The target is a pilus assembly protein from Gammaproteobacteria: MKVLFDLNILLDVMQQREAFYAASAAALSKSLNKECEGLVPGRAVTTLHYLLSRYTNKQKADEGIDFLLDHFVVVNAESDVFRNARQLAMKDFEDAVVASIAAKAGCDVIVTRNINDFKQSPVPALLPQEFLERLS

The starting binder is an antibody Fv, made of VH and VL: VH: QVQLVQSGAEVKKPGASVKVSCKASGYTFTDYYIHWVRQAPGQGLEWVGWINPNSGRTFYAQKFRGRVTMTRDTSISTAYMELSRLRSDDTAVYYCARIEKYFFFPYIEYWGRGTLVTVSS VL: QAVLTQPPSVSGAPGQRVTISCTGSSSNSIIAAGAHWYQQLPGTAPKLLIYGDKYRPSGVPDRFSGSKSGTSASLAITGLQAEDEADYYCQSSEPITRALVFGGGTQLTVL

Predicted starting complex, target first:
């Protein structure tokens, strides 16, 4: 079971977003516990380092990224992914790139809070709570 | 420099209540959860609960529900833990603790020095 | 109900290496969410020693190291010194509730 975690799921935990933290943390914990294979897009890695650096310091940002890399597989996009994303009938181009990465990596699901943006995705998108229910 | 300064030791009789204070300095008080952890003499660490100082929302360990109340006063950057209907096995050092905000899962970065509460007849 | 199991005591001679284990119950896997370690010297508050399985805060000597494998975490102390005689606690957390879970503690004696 391969799962792509969208950036907002990581941010819910890293920024302690009270409304979303519990479900997003539980979903990420399934990958940490090896109940699924957790993947993240490469852009999420650089964005997290930037945010951690601004809100803490470089050392904690470096350590946070090392923790992420120890527990998740990073997947990047090449030209073919971007070309495929341009062909998806998806409203947000960044979300189309995420969907195309997930498809090329053979992901079973995408975990995100932006379900409506993924209606046209070749890989089904689940809310964190829906993902947790599927694994149980 | 982050500091958590706790109120002094207390001696109470069974059935009474105690209210322990924890004054925070060196950071934005409302940005970090405060946890309370106790340690009976010769025993290990036991989690009591947390408070979000921004919202006032709390969550308590099941063992303490109905007897513990955690509050805060944001104007003086102070958290409180009140434990009621005290019994002798509530004798412990009570620590307040601040959680690191910007990591995947919470750990305690700063501890108060502890407040000894002695319950004896 | 999450449980973290530590040996109640370990001992070593000065200069030796000791390890302290911390094992989560199979039913909750909370160790995989991050294992943290605290040192408590006699008569003092606990102090953060290791966070995020293996990271040392500033001021913690590099002879203290942490590791994790599956549902088990380990604290290693090399070059054992008399001042290392203390109680050591592992900690993890419940992701949904943010409840903290502590191990029972390990008393380290330096012989």
């Amino acid at each position: 079971m391969k799962v792509l975690f969208d950036l907002n799921i990581l941010l819910d935990v890293m920024q302690q977003r009270e409304a979303f933290y519990a479900a997003s943390a539980a979903a990420l914990s399934k990958s940490l516990n090896k109940e699924c294979e957790g993947l993240v897009p490469g852009r999420a890695v650089t964005t997290l380092h930037y945010l951690l650096s601004r809100y803490t310091n470089k050392q904690k940002a470096d350590e946070g990224i090392d923790f992420l890399l120890d527990h998740f597989v990073v997947v990047n996009a090449e030209s073919d992914v971007f070309r495929n994303a341009r062909q998806l009938a998806m409203k947000d181009f960044e979300d189309a790139v995420v969907a195309s990465i997930a498809a090329k990596a053979g992901c079973d699901v995408i975990v995100t809070r932006n379900i409506n943006d993924f209606k046209q995705s070749p890989v089904p998108a689940l809310l964190p709570q829906e993902f947790l229910e599927r694994l149980s | 420099q982050v500091q958590l300064v706790q109120s002094g030791a207390e001696v109470k009789k069974p059935g009474a209540s105690v209210k322990v204070s924890c004054k925070a300095s060196g950071y934005t008080f409302t940005d970090y959860y405060i946890h309370w952890v106790r340690q009976a003499p010769g025993q290990g660490l036991e989690w009591v609960g947390w408070i979000n100082p921004n919202s006032g929302r709390t969550f308590y360990a099941q063992k303490f529900r109905g007897r513990v109340t955690m509050t805060r006063d944001t104007s003086i950057s102070t958290a409180y833990m009140e434990l009621s209907r005290l019994r002798s096995d509530d004798t412990a050092v009570y620590y307040c603790a601040r959680i690191e905000k910007y990591f995947f899962f919470p750990y305690i970065e700063y501890w108060g020095r502890g407040t000894l509460v002695t319950v004896s007849s | 109900q999450a449980v973290l199991t530590q040996p109640p005591s370990v001992s070593g001679a000065p200069g030796q290496r000791v390890t302290i284990s911390c094992t989560g119950s199979s039913s909750n896997s909370i160790i995989a969410a991050g294992a943290h370690w605290y040192q408590q010297l006699p008569g003092t508050a606990p102090k953060l020693l290791i966070y995020g399985d293996k990271y040392r805060p500033s001021g913690v000597p590099d002879r203290f190291s942490g590791s994790k494998s599956g549902t088990s975490a380990s604290l290693a102390i090399t070059g054992l010194q008399a001042e290392d005689e203390a109680d050591y606690y592992c900690q993890s957390s419940e992701p949904i509730t943010r409840a903290l879970v502590f191990g029972g503690g390990t008393q380290l004696t330096v012989l």

The site is mostly helical. Target Val13, Met14, Leu32 and Phe67 offer a hydrophobic surface to CDR-H3, while Ala22, Ala25 and Ala26 face CDR-L3. Charges come from target Lys60, Glu63, Asp66 and Asp70, and from Glu18, on a loop by CDR-H2. Antibody residues are marked VH or VL throughout, and unmarked residues belong to the target. Numbering is sequential along each chain. All structures and binding effects are computational predictions, with no experimental measurement behind them.

The first design swaps VL Ile96 to Val in CDR-L3, where the isoleucine rests on target Ala22 and Ala26. Once this swap is in the sequence, predicted affinity is higher, and the design becomes the current lead. The valine keeps Ala26, and backbone hydrogen bonds appear from VL Pro95 to Tyr21 and from VL Ala32 to His71. A smaller side chain may let VL settle better against the alanine-rich helix.

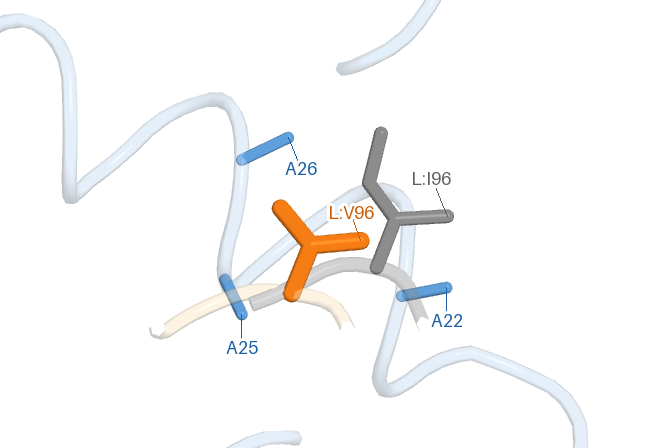
VL Ile96 to Val by target Ala22, Ala25 and Ala26, with the old side chain gray, the new orange and the target residues blue. The close-ups each come from a single predicted structure, whose polar contacts are dashed; only those that persist from model to model count as bonds in the text.

The next design pairs VH Phe104 to Pro in CDR-H3 with VL Pro95 to Leu in CDR-L3. The phenylalanine touches target Leu10, Val13 and Phe67, and the outgoing proline meets Tyr21 and Ser29. Our calculations indicate that the pair favors complex formation, so both swaps are carried forward. VH Pro104 retains only Phe67, while VL Leu95 keeps the backbone bond and joins VL Val96 on Ala25. A stiffer CDR-H3 or better coverage of the helix could account for the gain.

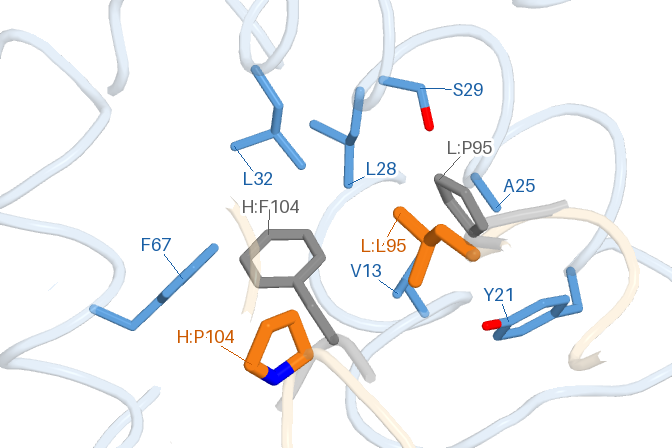
VH Phe104 to Pro and VL Pro95 to Leu, with target Val13, Tyr21, Ala25 and Phe67.

In CDR-L3, VL Val96 to Tyr comes with VL Arg98 to Thr. The valine now covers target Ala22, Ala25 and Ala26, and the arginine leans on Tyr21. Versus the current lead, this design is predicted to bind far worse and is dropped. Threonine still meets Tyr21, but tyrosine reaches only Ala26, and VL Leu95 loses its backbone bond. The ring may be too bulky here, though losing the arginine could also matter.

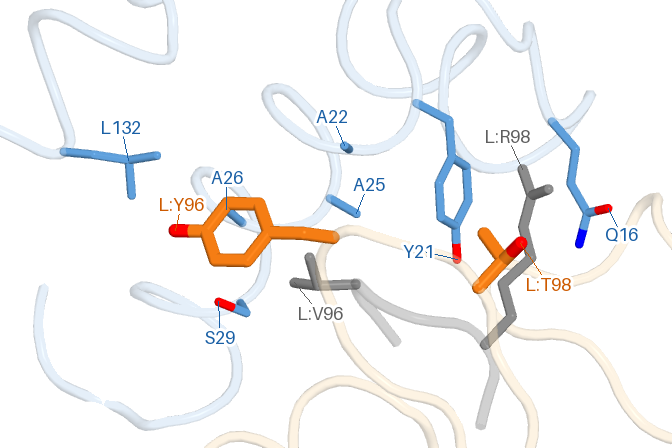
VL Val96 to Tyr and VL Arg98 to Thr, with target Tyr21, Ala22, Ala25 and Ala26.

VH Asn52 to Lys in CDR-H2 replaces a hydrogen-bond partner of target Glu18, and VH Phe105 to Ala in CDR-H3 removes a ring from Phe67. With both in place, expected affinity is about unchanged, and the current lead stays. The lysine hardly engages Glu18 despite its opposite charge, and the alanine finds no lasting partner. The contacts do not explain why these losses cost so little.

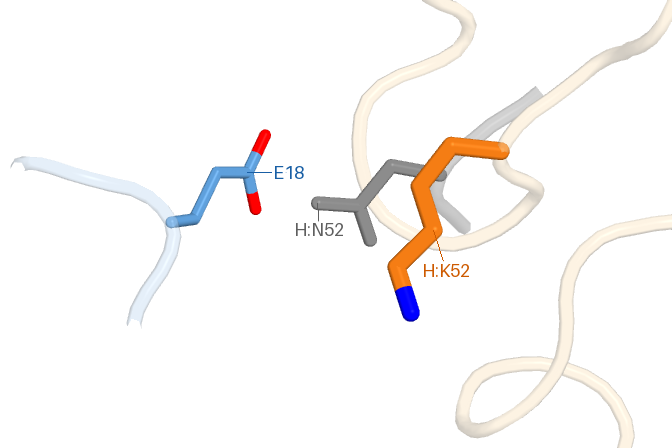
VH Asn52 to Lys beside target Glu18.

VH Lys101 to Asn alters a CDR-H3 residue lying against target Tyr55. The calculations rate it roughly neutral toward complex formation, and it is not kept. The asparagine contacts Gln16 instead, including through a backbone hydrogen bond, and VL Arg98 also bonds to Gln16. This looks like an even trade.

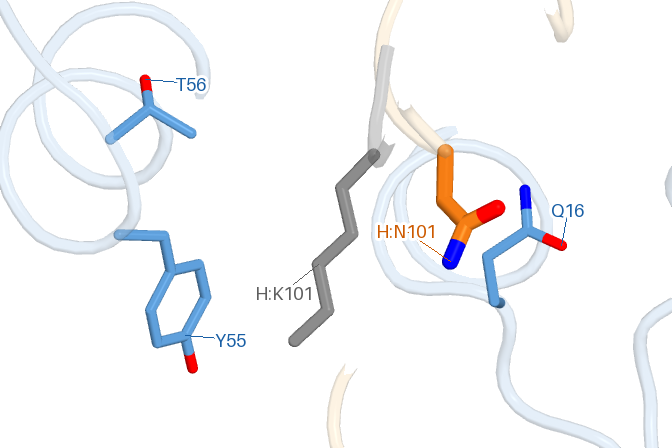
VH Lys101 to Asn, with target Gln16, Tyr55 and Thr56.

Another design combines VL Tyr51 to Ile with VL Leu95 to Phe. The framework tyrosine hydrogen-bonds to target Gln59 and Glu63, while the leucine sits on Ala25. Against the current lead, modelled binding is far worse, and both are discarded. Phenylalanine adds Val13 and Leu32 to its packing, but isoleucine only grazes the tyrosine's partners. Losing the hydroxyl's bonds is a plausible cost, although neither swap is tested alone.

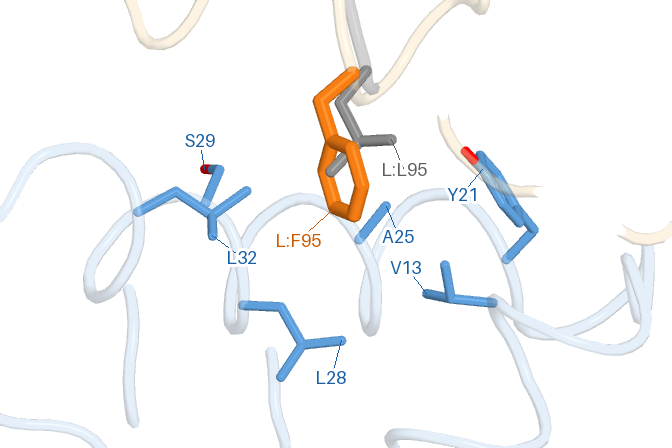
VL Leu95 to Phe, with target Val13, Tyr21, Ala25 and Leu32.

VH Glu100 to Arg in CDR-H3 is tried with VL Tyr55 to Ile in CDR-L2. The glutamate forms a salt bridge with target Lys60, and the tyrosine lies against Glu63 and hydrogen-bonds to Asp66. Once these swaps are made, predicted affinity is much lower, so the current lead stands. Arginine bridges to Glu63 but puts positive charge beside Lys60, which also loses its bond to VH Tyr107. Isoleucine gives up the Asp66 bond. Repulsion and lost hydrogen bonds probably outweigh the new bridge.

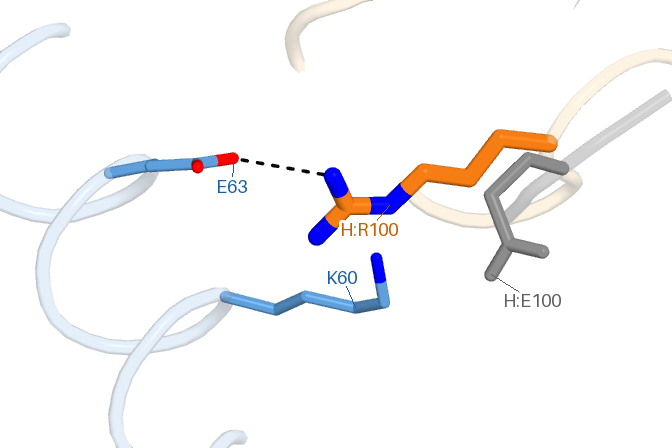
VH Glu100 to Arg, with target Lys60 and Glu63.

VL Ala33 to Ser changes a CDR-L1 residue that only brushes target Leu32 and Phe67. Our calculations show little effect on complex formation, and the alanine stays. Serine makes no stable contact, suggesting that its hydroxyl has nothing to pair with here.

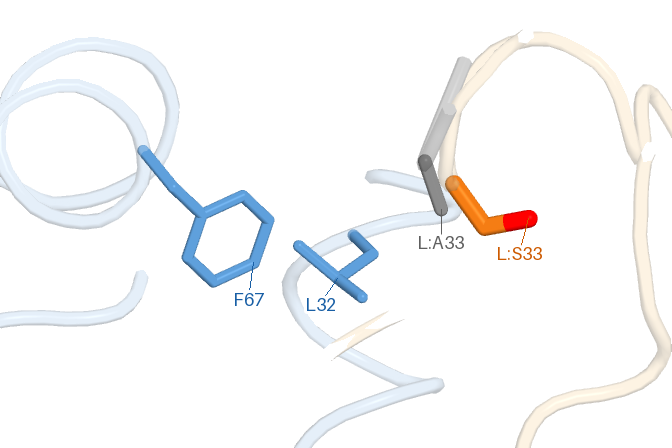
VL Ala33 to Ser near target Leu32 and Phe67.

In CDR-H2, VH Asn52 to Trp accompanies VH Arg57 to Asn. Both old residues hold target Glu18, by a hydrogen bond and a salt bridge respectively. Versus the current lead, this design is predicted to bind better, and it takes over. VH Trp52 and VH Tyr33 press against Glu18, VH Asn57 has no regular partner, and VL Arg98 now supplies the salt bridge. The glutamate may benefit from aromatic packing while still having a countercharge.

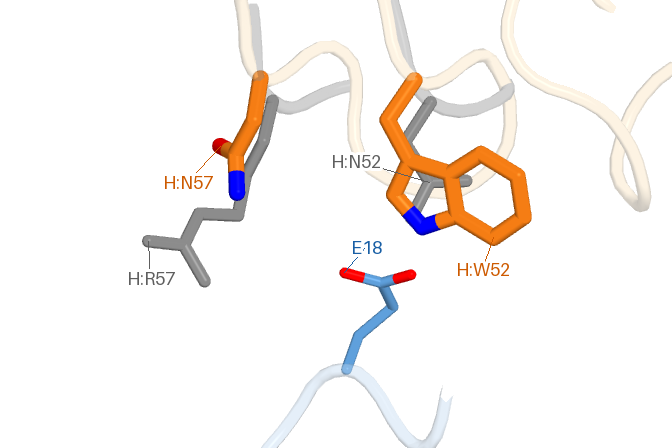
VH Asn52 to Trp and VH Arg57 to Asn around target Glu18.

VH Phe103 to Ile in CDR-H3 is paired with VL Leu95 to Phe, replacing residues that touch target Glu63 and Ala25 respectively. With these in the sequence, computed affinity is lower, and neither is retained. Isoleucine leaves Glu63 and only skims Met14 and Gln16. VL Phe95 again spreads over more of the target, while VH Tyr33 and VL Arg98 release Glu18. The extra packing apparently fails to compensate, or the larger ring itself disturbs the fit.

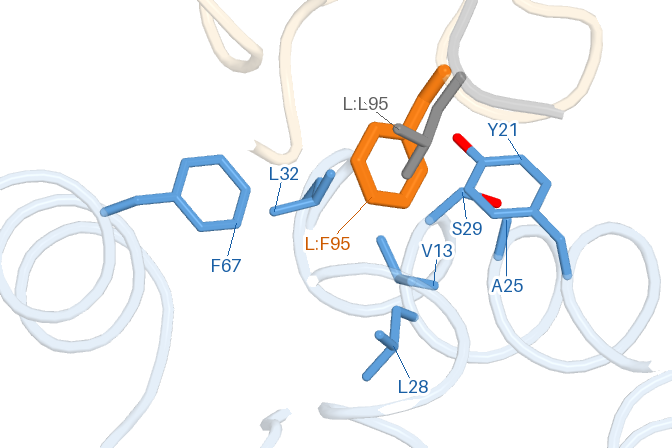
VL Leu95 to Phe, with target Val13, Ala25, Ser29 and Leu32.

Within CDR-H3, VH Glu100 to Asp shortens the partner of target Lys60, and VH Pro106 to Leu changes a residue with no persistent contact. The pair is calculated to be about neutral toward complex formation and is not adopted. Aspartate keeps the salt bridge without the packing, and leucine scarcely reaches Gln16. Charge seems to matter more than length at VH 100.

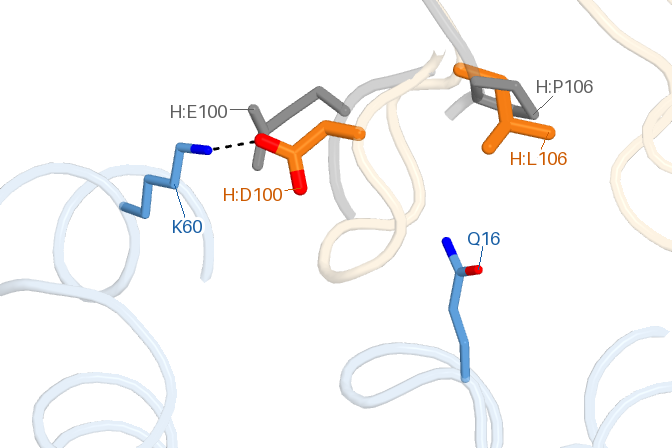
VH Glu100 to Asp and VH Pro106 to Leu, with target Gln16 and Lys60.

VH Tyr102 to Phe comes with VL Tyr55 to Asp. The CDR-H3 tyrosine contacts target Gln15 and Thr56, and the VL tyrosine engages Glu63 and Asp66. Compared with the current lead, predicted binding is far worse, and the design is set aside. Phenylalanine finds packing against target Leu52, Tyr55 and Thr56. Aspartate loses the Asp66 bond and brings negative charge close to Glu63, which seems the likelier problem.

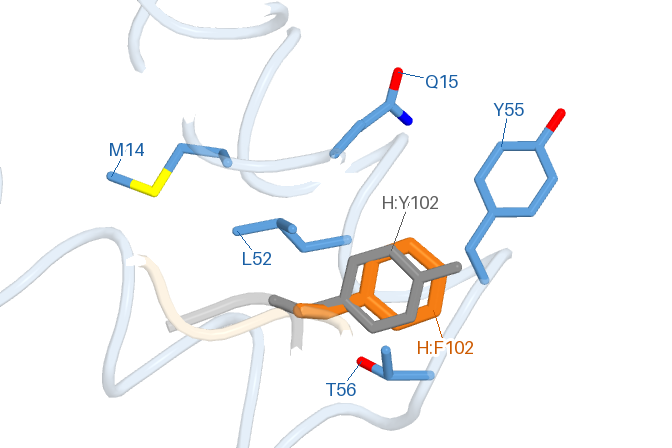
VH Tyr102 to Phe, with target Gln15, Leu52, Tyr55 and Thr56.

VL Ser29 to Asn enlarges a CDR-L1 residue that hydrogen-bonds to target Asn33. Once it is in, expected affinity is essentially unchanged, and the serine is kept. Asparagine makes only glancing contact with Asn33, so that bond probably contributes little.

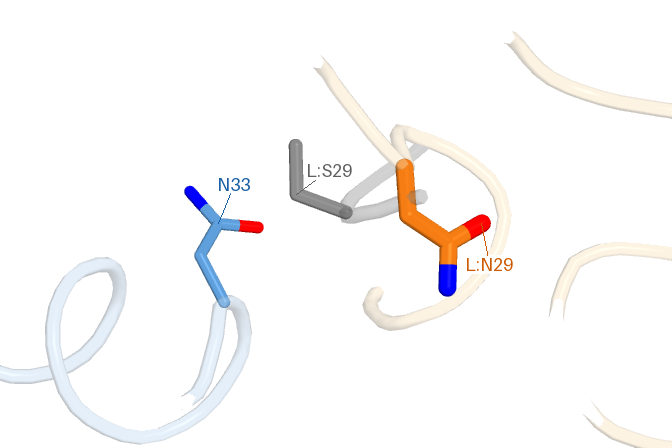
VL Ser29 to Asn beside target Asn33.

VH Trp52 to Asn and VH Glu100 to Asp together alter the residues against target Glu18 and Lys60. Our calculations indicate that they disfavor complex formation, so the current lead holds. The Lys60 bridge survives. Glu18 gains hydrogen bonds from VH Asn52, VH Ser55 and VH Asn57 but loses VH Tyr33 and VL Arg98. Since aspartate is tolerated in an earlier pair, suspicion falls on removing the tryptophan.

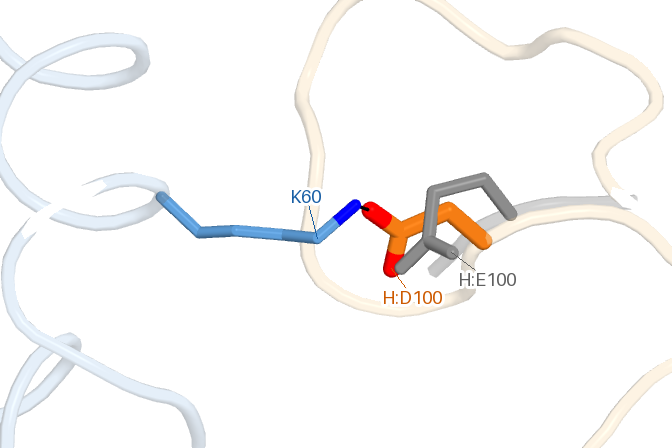
VH Glu100 to Asp beside target Lys60.

VL Tyr55 to His is combined with VL Val96 to Thr. The tyrosine spans target Glu63 and Asp66, and the valine covers Ala25 and Ala26. Versus the current lead, the design is modelled to bind worse and goes no further. Histidine keeps Glu63 but misses Asp66, while threonine sits only loosely on the helix, perhaps because a hydroxyl suits alanine methyls poorly. Either loss could contribute.

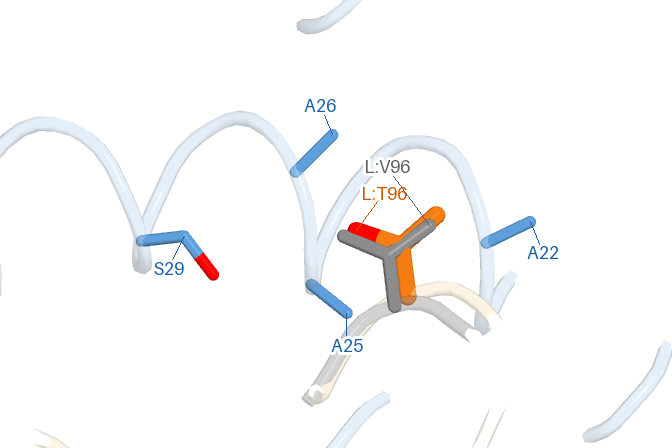
VL Val96 to Thr, with target Ala22, Ala25, Ala26 and Ser29.

VH Tyr102 to Gly removes the ring on target Gln15 and Thr56, while VH Pro104 to Phe restores the starting residue at Phe67. With both swaps present, predicted affinity is about the same, and the current lead remains. Glycine has little contact, but phenylalanine adds Val13 and Met14, possibly in compensation. Glu18 again trades VH Tyr33 and VL Arg98 for CDR-H2 hydrogen bonds, so those particular partners appear replaceable.

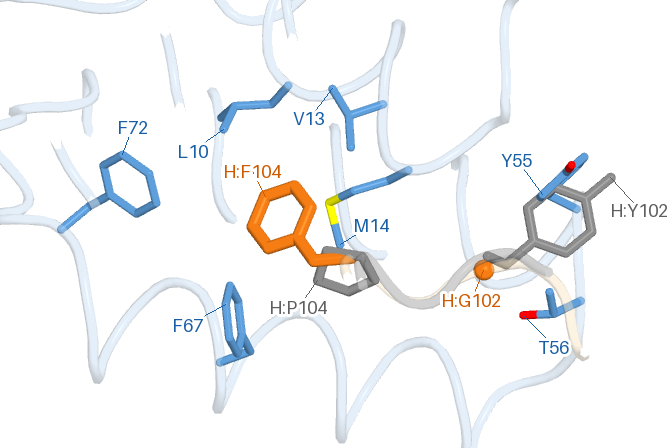
VH Pro104 to Phe and VH Tyr102 to Gly, with target Val13, Met14, Thr56 and Phe67.

The best design overall carries VH Trp52, VH Asn57, VH Pro104, VL Leu95 and VL Val96. It is predicted to bind far better than the start, with a confidently modelled interface. Its sequence is: VH: QVQLVQSGAEVKKPGASVKVSCKASGYTFTDYYIHWVRQAPGQGLEWVGWIWPNSGNTFYAQKFRGRVTMTRDTSISTAYMELSRLRSDDTAVYYCARIEKYFPFPYIEYWGRGTLVTVSS VL: QAVLTQPPSVSGAPGQRVTISCTGSSSNSIIAAGAHWYQQLPGTAPKLLIYGDKYRPSGVPDRFSGSKSGTSASLAITGLQAEDEADYYCQSSELVTRALVFGGGTQLTVL

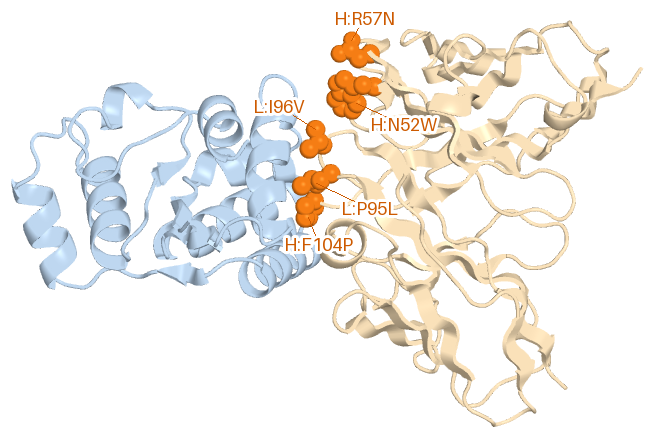
The final complex, with the target pale blue, the binder pale orange and side chains that differ from the start as orange spheres.

For this target, the predictions favor modest aliphatic side chains against Ala25 and Ala26. Valine at VL 96 is the only gain shown in isolation, and leucine suits VL 95. At Glu18 they favor tryptophan at VH 52, supported in the best design by VH Tyr33 and VL Arg98. Lys60 calls for an acid at VH 100, and the Gln59, Glu63 and Asp66 patch for hydrogen-bonding tyrosines at VL 51 and VL 55. CDR-H3 covers Phe67 with more latitude, accepting proline or phenylalanine at VH 104 in the combinations tried.

The predictions argue against like charges beside Lys60 or Glu63, replacing either VL tyrosine, aromatic rings at VL 95 or VL 96, and a polar residue at VL 96. Each of these cautions comes from paired swaps, so the share of any single residue remains an inference.